# Reading mutations at a nanobody interface

Target, a DUF7344 domain-containing protein from Natrarchaeobaculum sulfurireducens: MTLYVNRSSAGKDRSVGRGVTPATDDPFSRKQLENVLKNSRRRAVLRRLLTEPDGEQIAVRTLVADVADAEHDATAVTTLLERRQRVHVSLSRTHLPLLESRGFISYDRERGLVSPGRELLAVEDLLEKS

Starting nanobody: QVQLVESGGGLVRTGGSLRLSCAASGSTSNLLGMKWYRQAPGLQREWIATISRLGRTFYASSVEGRFTGSRENEETVYLYLNNLEPEDTAVYYCEVYDFAVGQTYWGQGTQVTVSS

The site centers on the target's helical stretch around E119, L121, A122, E124, D125 and L126, with F28, R30 and L33 alongside. The binder meets it with all three CDR loops and some framework. Numbering is sequential along each chain, not an antibody scheme.

Every structure and binding outcome here is computed; none is measured. Each variant mutates the incumbent, the best binder so far, and is compared with it.

## 1. F99Q+G102M

Would F99Q+G102M hurt the binder's grip on the target? Yes, it is predicted to weaken binding. In CDR3, F99 packs against the target's L33 and L126, while G102 just grazes target R30. The variant has no reliable pose. Polar glutamine may suit those leucines poorly, or methionine may crowd the loop; the pair cannot tell us which.

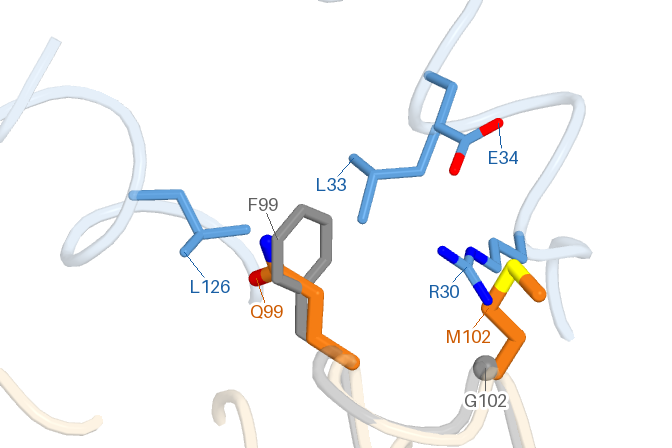
F99Q+G102M overlaid on the earlier pose near target R30, L33, E34 and L126, with old side chains gray, new ones orange and target residues blue. Here and below, any dashes link polar atoms that lie close in one sampled model; the text follows the consensus of the predictions, so the two can differ.

## 2. S52M

How does S52M affect affinity for the target? Predicted affinity decreases. S52 in CDR2 sits against the target's L121 and hydrogen-bonds to its E124. Methionine lacks the hydroxyl and needs more room, which may explain why no convincing complex emerges.

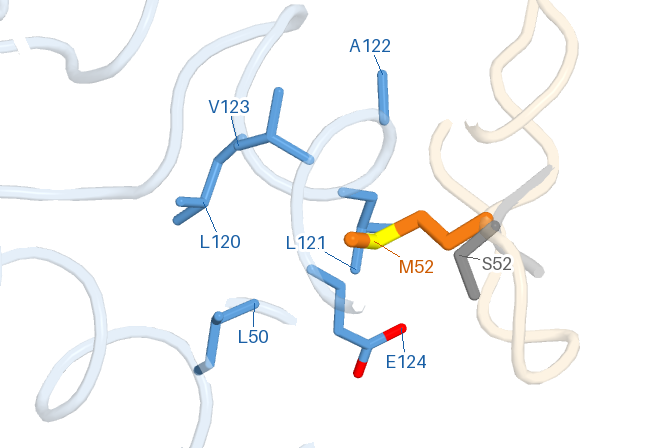
S52M overlaid on the earlier pose, with target L50 and L120 through E124.

## 3. G33S

Would G33S make the binder better? Probably not; it looks worse. G33 in CDR1 makes a backbone-to-backbone hydrogen bond with the target's A122. Such a close approach may leave no space for even a small side chain, and the serine variant cannot be placed with confidence.

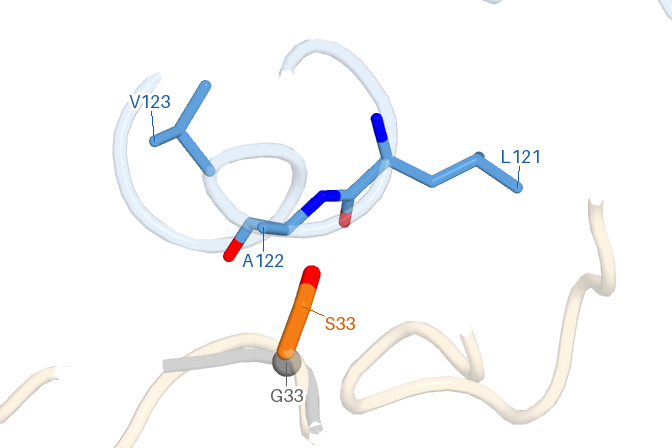
G33S overlaid on the earlier pose beside target L121, A122 and V123.

## 4. Y97L

Would ordering Y97L give you a better binder than you have now? Yes, according to the prediction. Y97 in CDR3 packs against the target's F28 and L33 and hydrogen-bonds to the backbone of its R30. Leucine keeps only the F28 contact, but the pose shifts. Binder E95 now rests on target P27, and binder F99 gains packing and a backbone hydrogen bond with target R30, while binder L32 loses target V123.

The smaller side chain may let the loop settle more favorably. Y97L is carried forward.

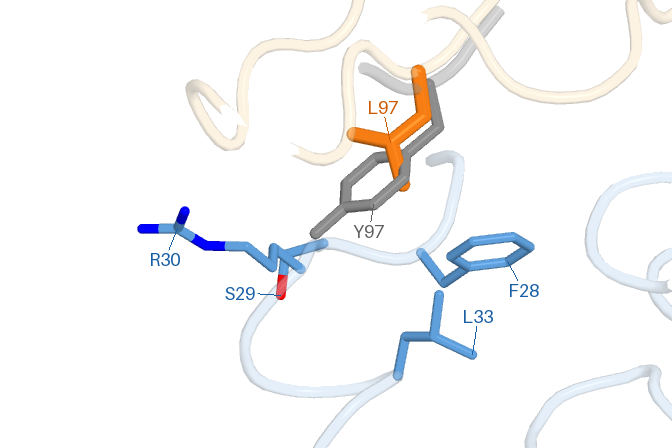
Y97L beside target F28, S29, R30 and L33.

## 5. R56M

Is R56M worth trying? Probably not; binding is predicted to fall sharply. R56 in CDR2 forms a salt bridge with the target's E124, hydrogen-bonds to its L50 backbone and lies against its L121. Methionine could mimic the packing but neither polar interaction, the likely reason no dependable pose is found.

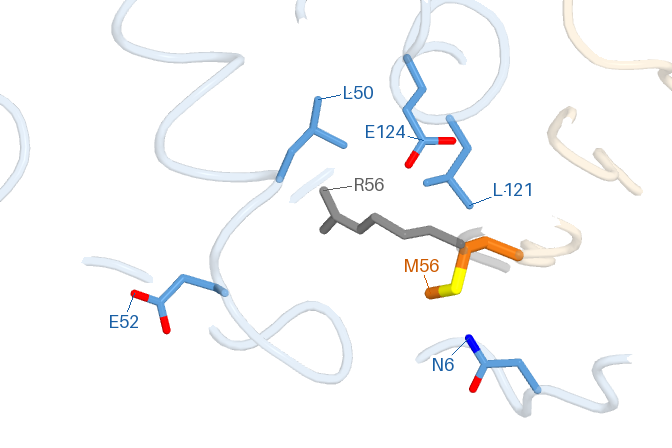
R56M near target N6, L50, E52, L121 and E124.

## 6. F99Y

Would the binder bind better or worse after F99Y? Neither; predicted binding is similar. Both rings pack against the target's R30, L33, E34 and L126, and the backbone hydrogen bond to R30 persists. The added hydroxyl seems tolerated but finds no new partner. The incumbent keeps F99.

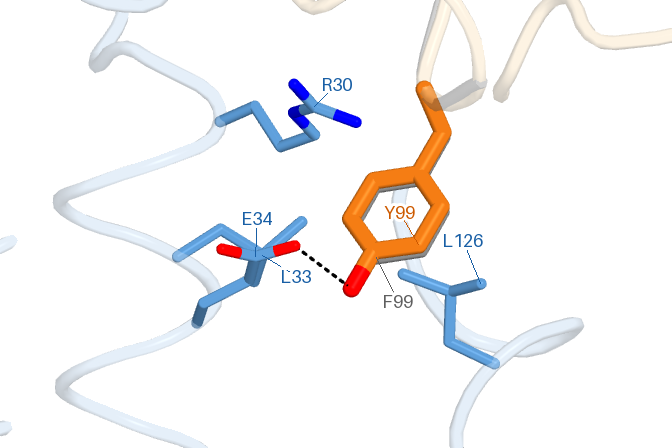
F99Y, with the old binder overlaid on the new pose, near target R30, L33, E34 and L126.

## 7. L32I+F99Y

Would L32I+F99Y loosen the binder's hold? Yes, the model weakens binding greatly. L32 in CDR1 packs on the target's L126, which binder F99 also touches, and the variant has no trustworthy pose. Since F99Y alone changes little, L32I is the likelier cause. Isoleucine is just as hydrophobic but branches nearer the backbone, so shape may matter here.

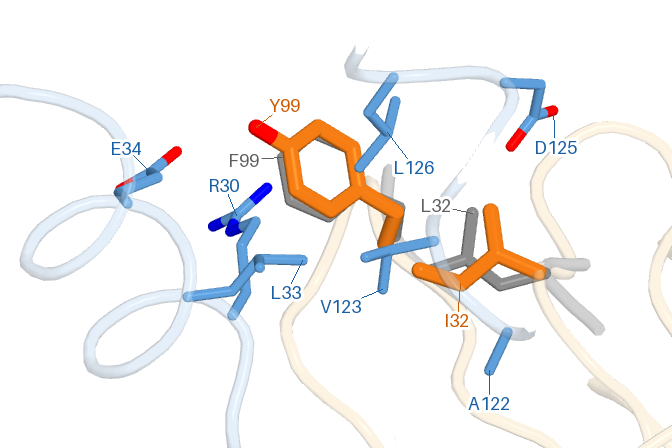
L32I+F99Y overlaid on the earlier pose, with target residues including R30, L33, V123 and L126.

## 8. A100W

What does A100W do to affinity? Computed affinity decreases. Position 100 in CDR3 hydrogen-bonds through its backbone to the target's R30 with either residue, so the large ring adds no contact. The pose shifts, and binder F58 loses its packing on target R118, which may account for the decline.

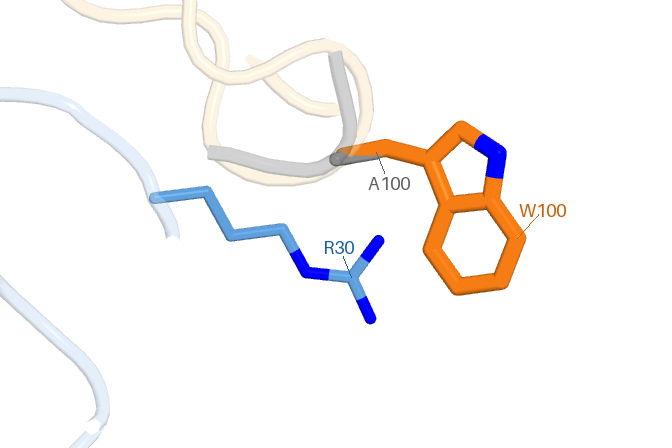
A100W beside target R30, with the old binder overlaid on the new pose.

## 9. L32Y+V101Q

Would L32Y+V101Q improve the binder? Probably not; it looks far worse. L32 rests on the target's L126, whereas V101 in CDR3 only brushes target R30. No credible pose results. A bulky tyrosine may fit badly where leucine sits, though V101Q could also contribute.

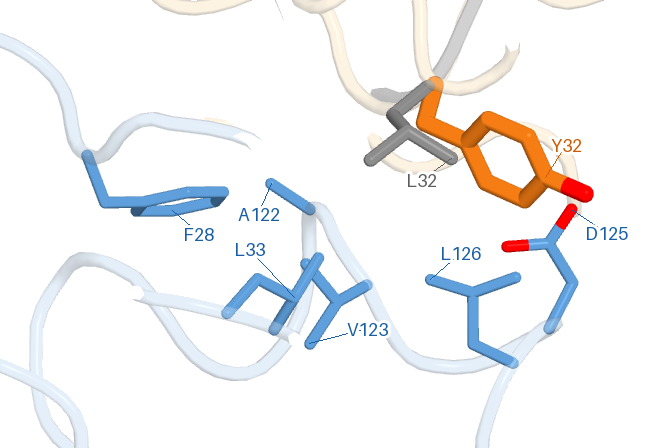
L32Y overlaid on the earlier pose, with target residues including F28, L33, V123 and L126.

## 10. L32D

Would ordering L32D get you a better binder? No, a much worse one is expected. Aspartate replaces the leucine packed on the target's L126 with a negative charge, near the target's acidic E124 and D125, and the model settles on no pose. Together with the isoleucine and tyrosine variants, this suggests a need for both leucine's shape and its nonpolar character.

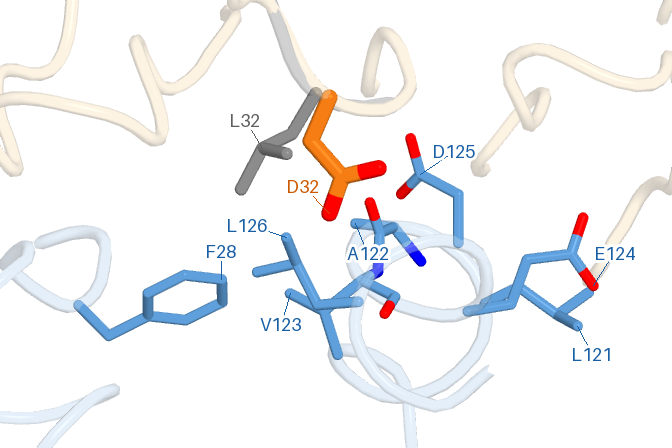
L32D overlaid on the earlier pose, with target F28 and L121 through L126.

## 11. G102R

Is G102R worth making? Probably not; a steep fall in binding is predicted. G102 has only glancing contact with the target's R30, so contacts alone do not explain why the pose becomes uncertain. Charge repulsion is possible, but the variant carrying neutral G102M also does worse. CDR3 may need glycine's small size or flexibility here.

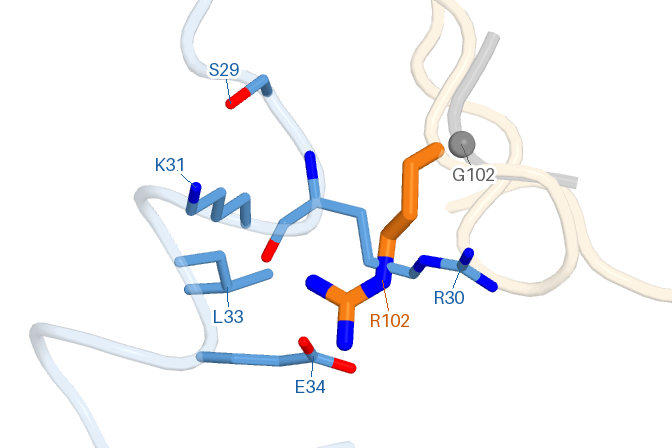
G102R overlaid on the earlier pose near target S29, R30, K31, L33 and E34.

## 12. S52L+F99V

Would binding be better or worse after S52L+F99V? Much worse, by prediction. Leucine removes binder S52's hydrogen bond to the target's E124 and adds bulk beside target L121, as methionine does. Valine removes the ring that spans target R30, L33, E34 and L126. Either could explain the lack of a reliable pose.

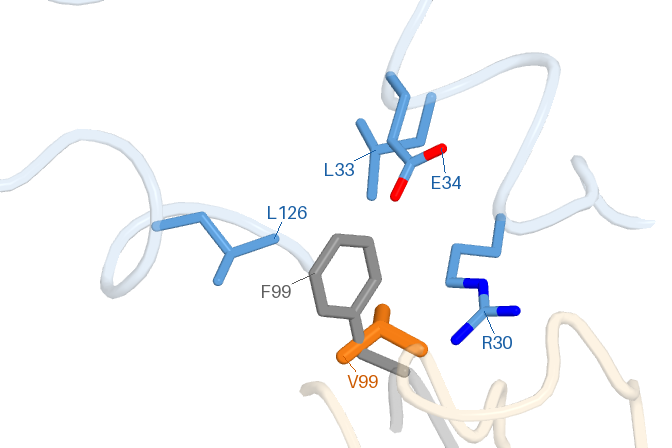
F99V overlaid on the earlier pose near target R30, L33, E34 and L126.

## 13. K35Q

Would K35Q hurt the binder's grip? Yes, it is expected to weaken binding severely. K35 in CDR1 forms a salt bridge with the target's E119. Glutamine can hydrogen-bond but carries no charge, and the variant has no well-defined pose, suggesting that the charge pair helps anchor the complex.

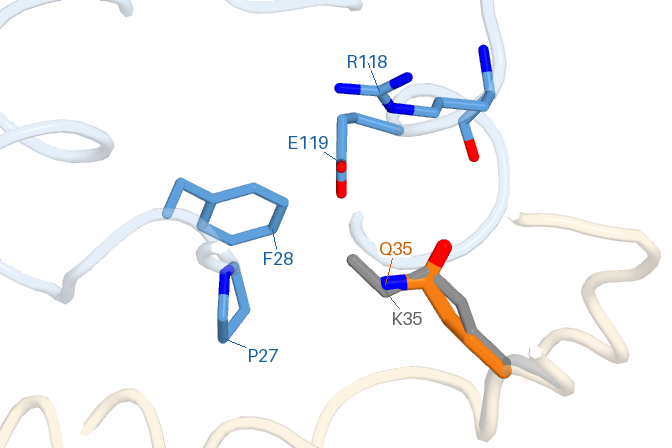
K35Q overlaid on the earlier pose near target P27, F28, R118 and E119.

## 14. N30G+F99Y

How does N30G+F99Y affect affinity? Modelled affinity increases. Binder position 30 in CDR1 makes no steady target contact before or after, and Y99 keeps the contacts of F99, although the pose shifts.

F99Y alone makes little difference, which points to N30G or the combination. The contacts do not explain the gain; glycine may let CDR1 adopt a better shape. Both mutations are carried forward.

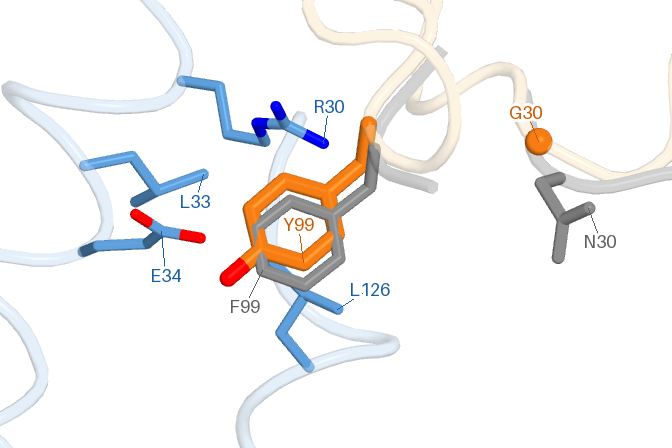
N30G+F99Y, with target R30, L33, E34 and L126.

## 15. V101T

Would V101T make the binder better? Probably not; it looks about the same. Threonine matches valine's size and branching, and either just skims the target's R30. With so little contact, the added polarity apparently matters little. The incumbent keeps V101.

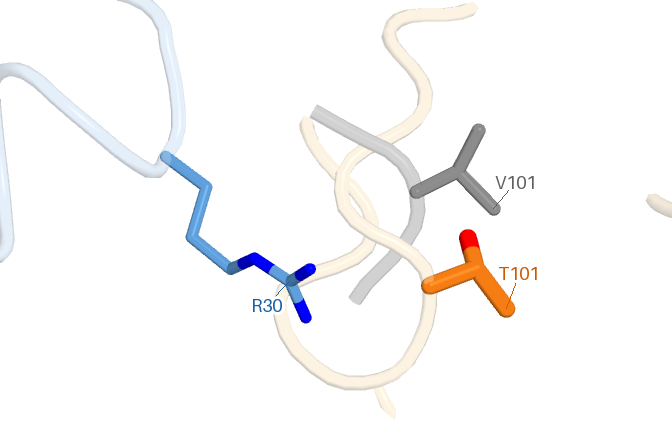
V101T beside target R30.

## 16. L54R

Would ordering L54R give you a better binder? Yes, a better one is predicted. L54 in CDR2 packs on the target's E124. Arginine keeps that packing and adds a salt bridge to target E128, a plausible source of the gain on this acidic surface. The pose also shifts, and binder framework residue R45 gains a hydrogen bond to target Y4. L54R is kept.

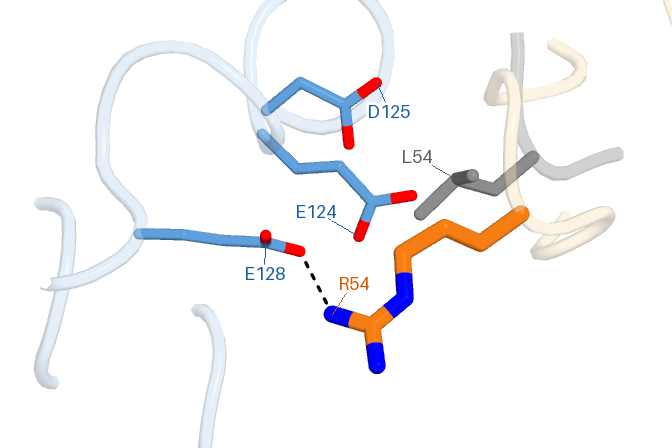
L54R near target E124, D125 and E128.

## What this target wants

The best design carries N30G+L54R+Y97L+F99Y. It is predicted to bind far better than the starting nanobody, with a confidently modelled interface.

Final sequence: QVQLVESGGGLVRTGGSLRLSCAASGSTSGLLGMKWYRQAPGLQREWIATISRRGRTFYASSVEGRFTGSRENEETVYLYLNNLEPEDTAVYYCEVLDYAVGQTYWGQGTQVTVSS

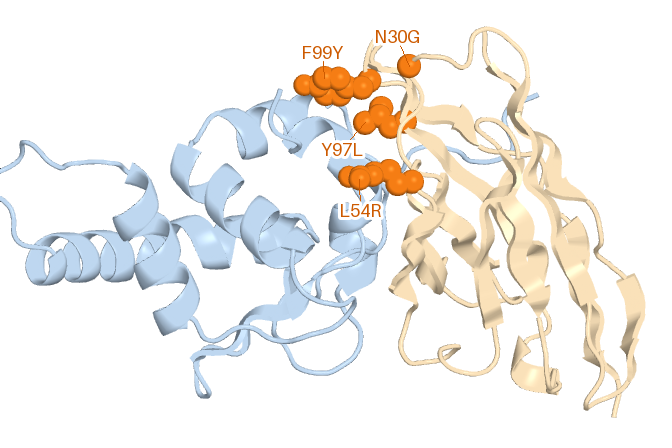
The final complex, with the target pale blue, the binder pale orange and side chains that differ from the start as orange spheres.

The predictions favor positive charge facing the target's acidic residues: binder K35 with E119, R56 with E124 and R54 with E128. Binder R53 pairs with target D125 too, though it is never varied. Where CDR1 and CDR2 approach the helix closely, they favor small binder residues: G33 against target A122, and S52 with its hydroxyl on target E124.

Around the target's L33 and L126, the models favor fitted hydrophobic packing, with leucine at binder position 32 and phenylalanine or tyrosine at 99. Leucine is preferred to tyrosine at binder position 97, and glycine at 30 helps, at least alongside Y99. Binder F58 and framework residues R45, W47 and W106 extend the interface, but their preferences are untested.

The predictions argue against neutralizing binder K35 or R56, replacing L32, or enlarging positions 33, 52, 100 and 102, even where the existing side chain seems to do little.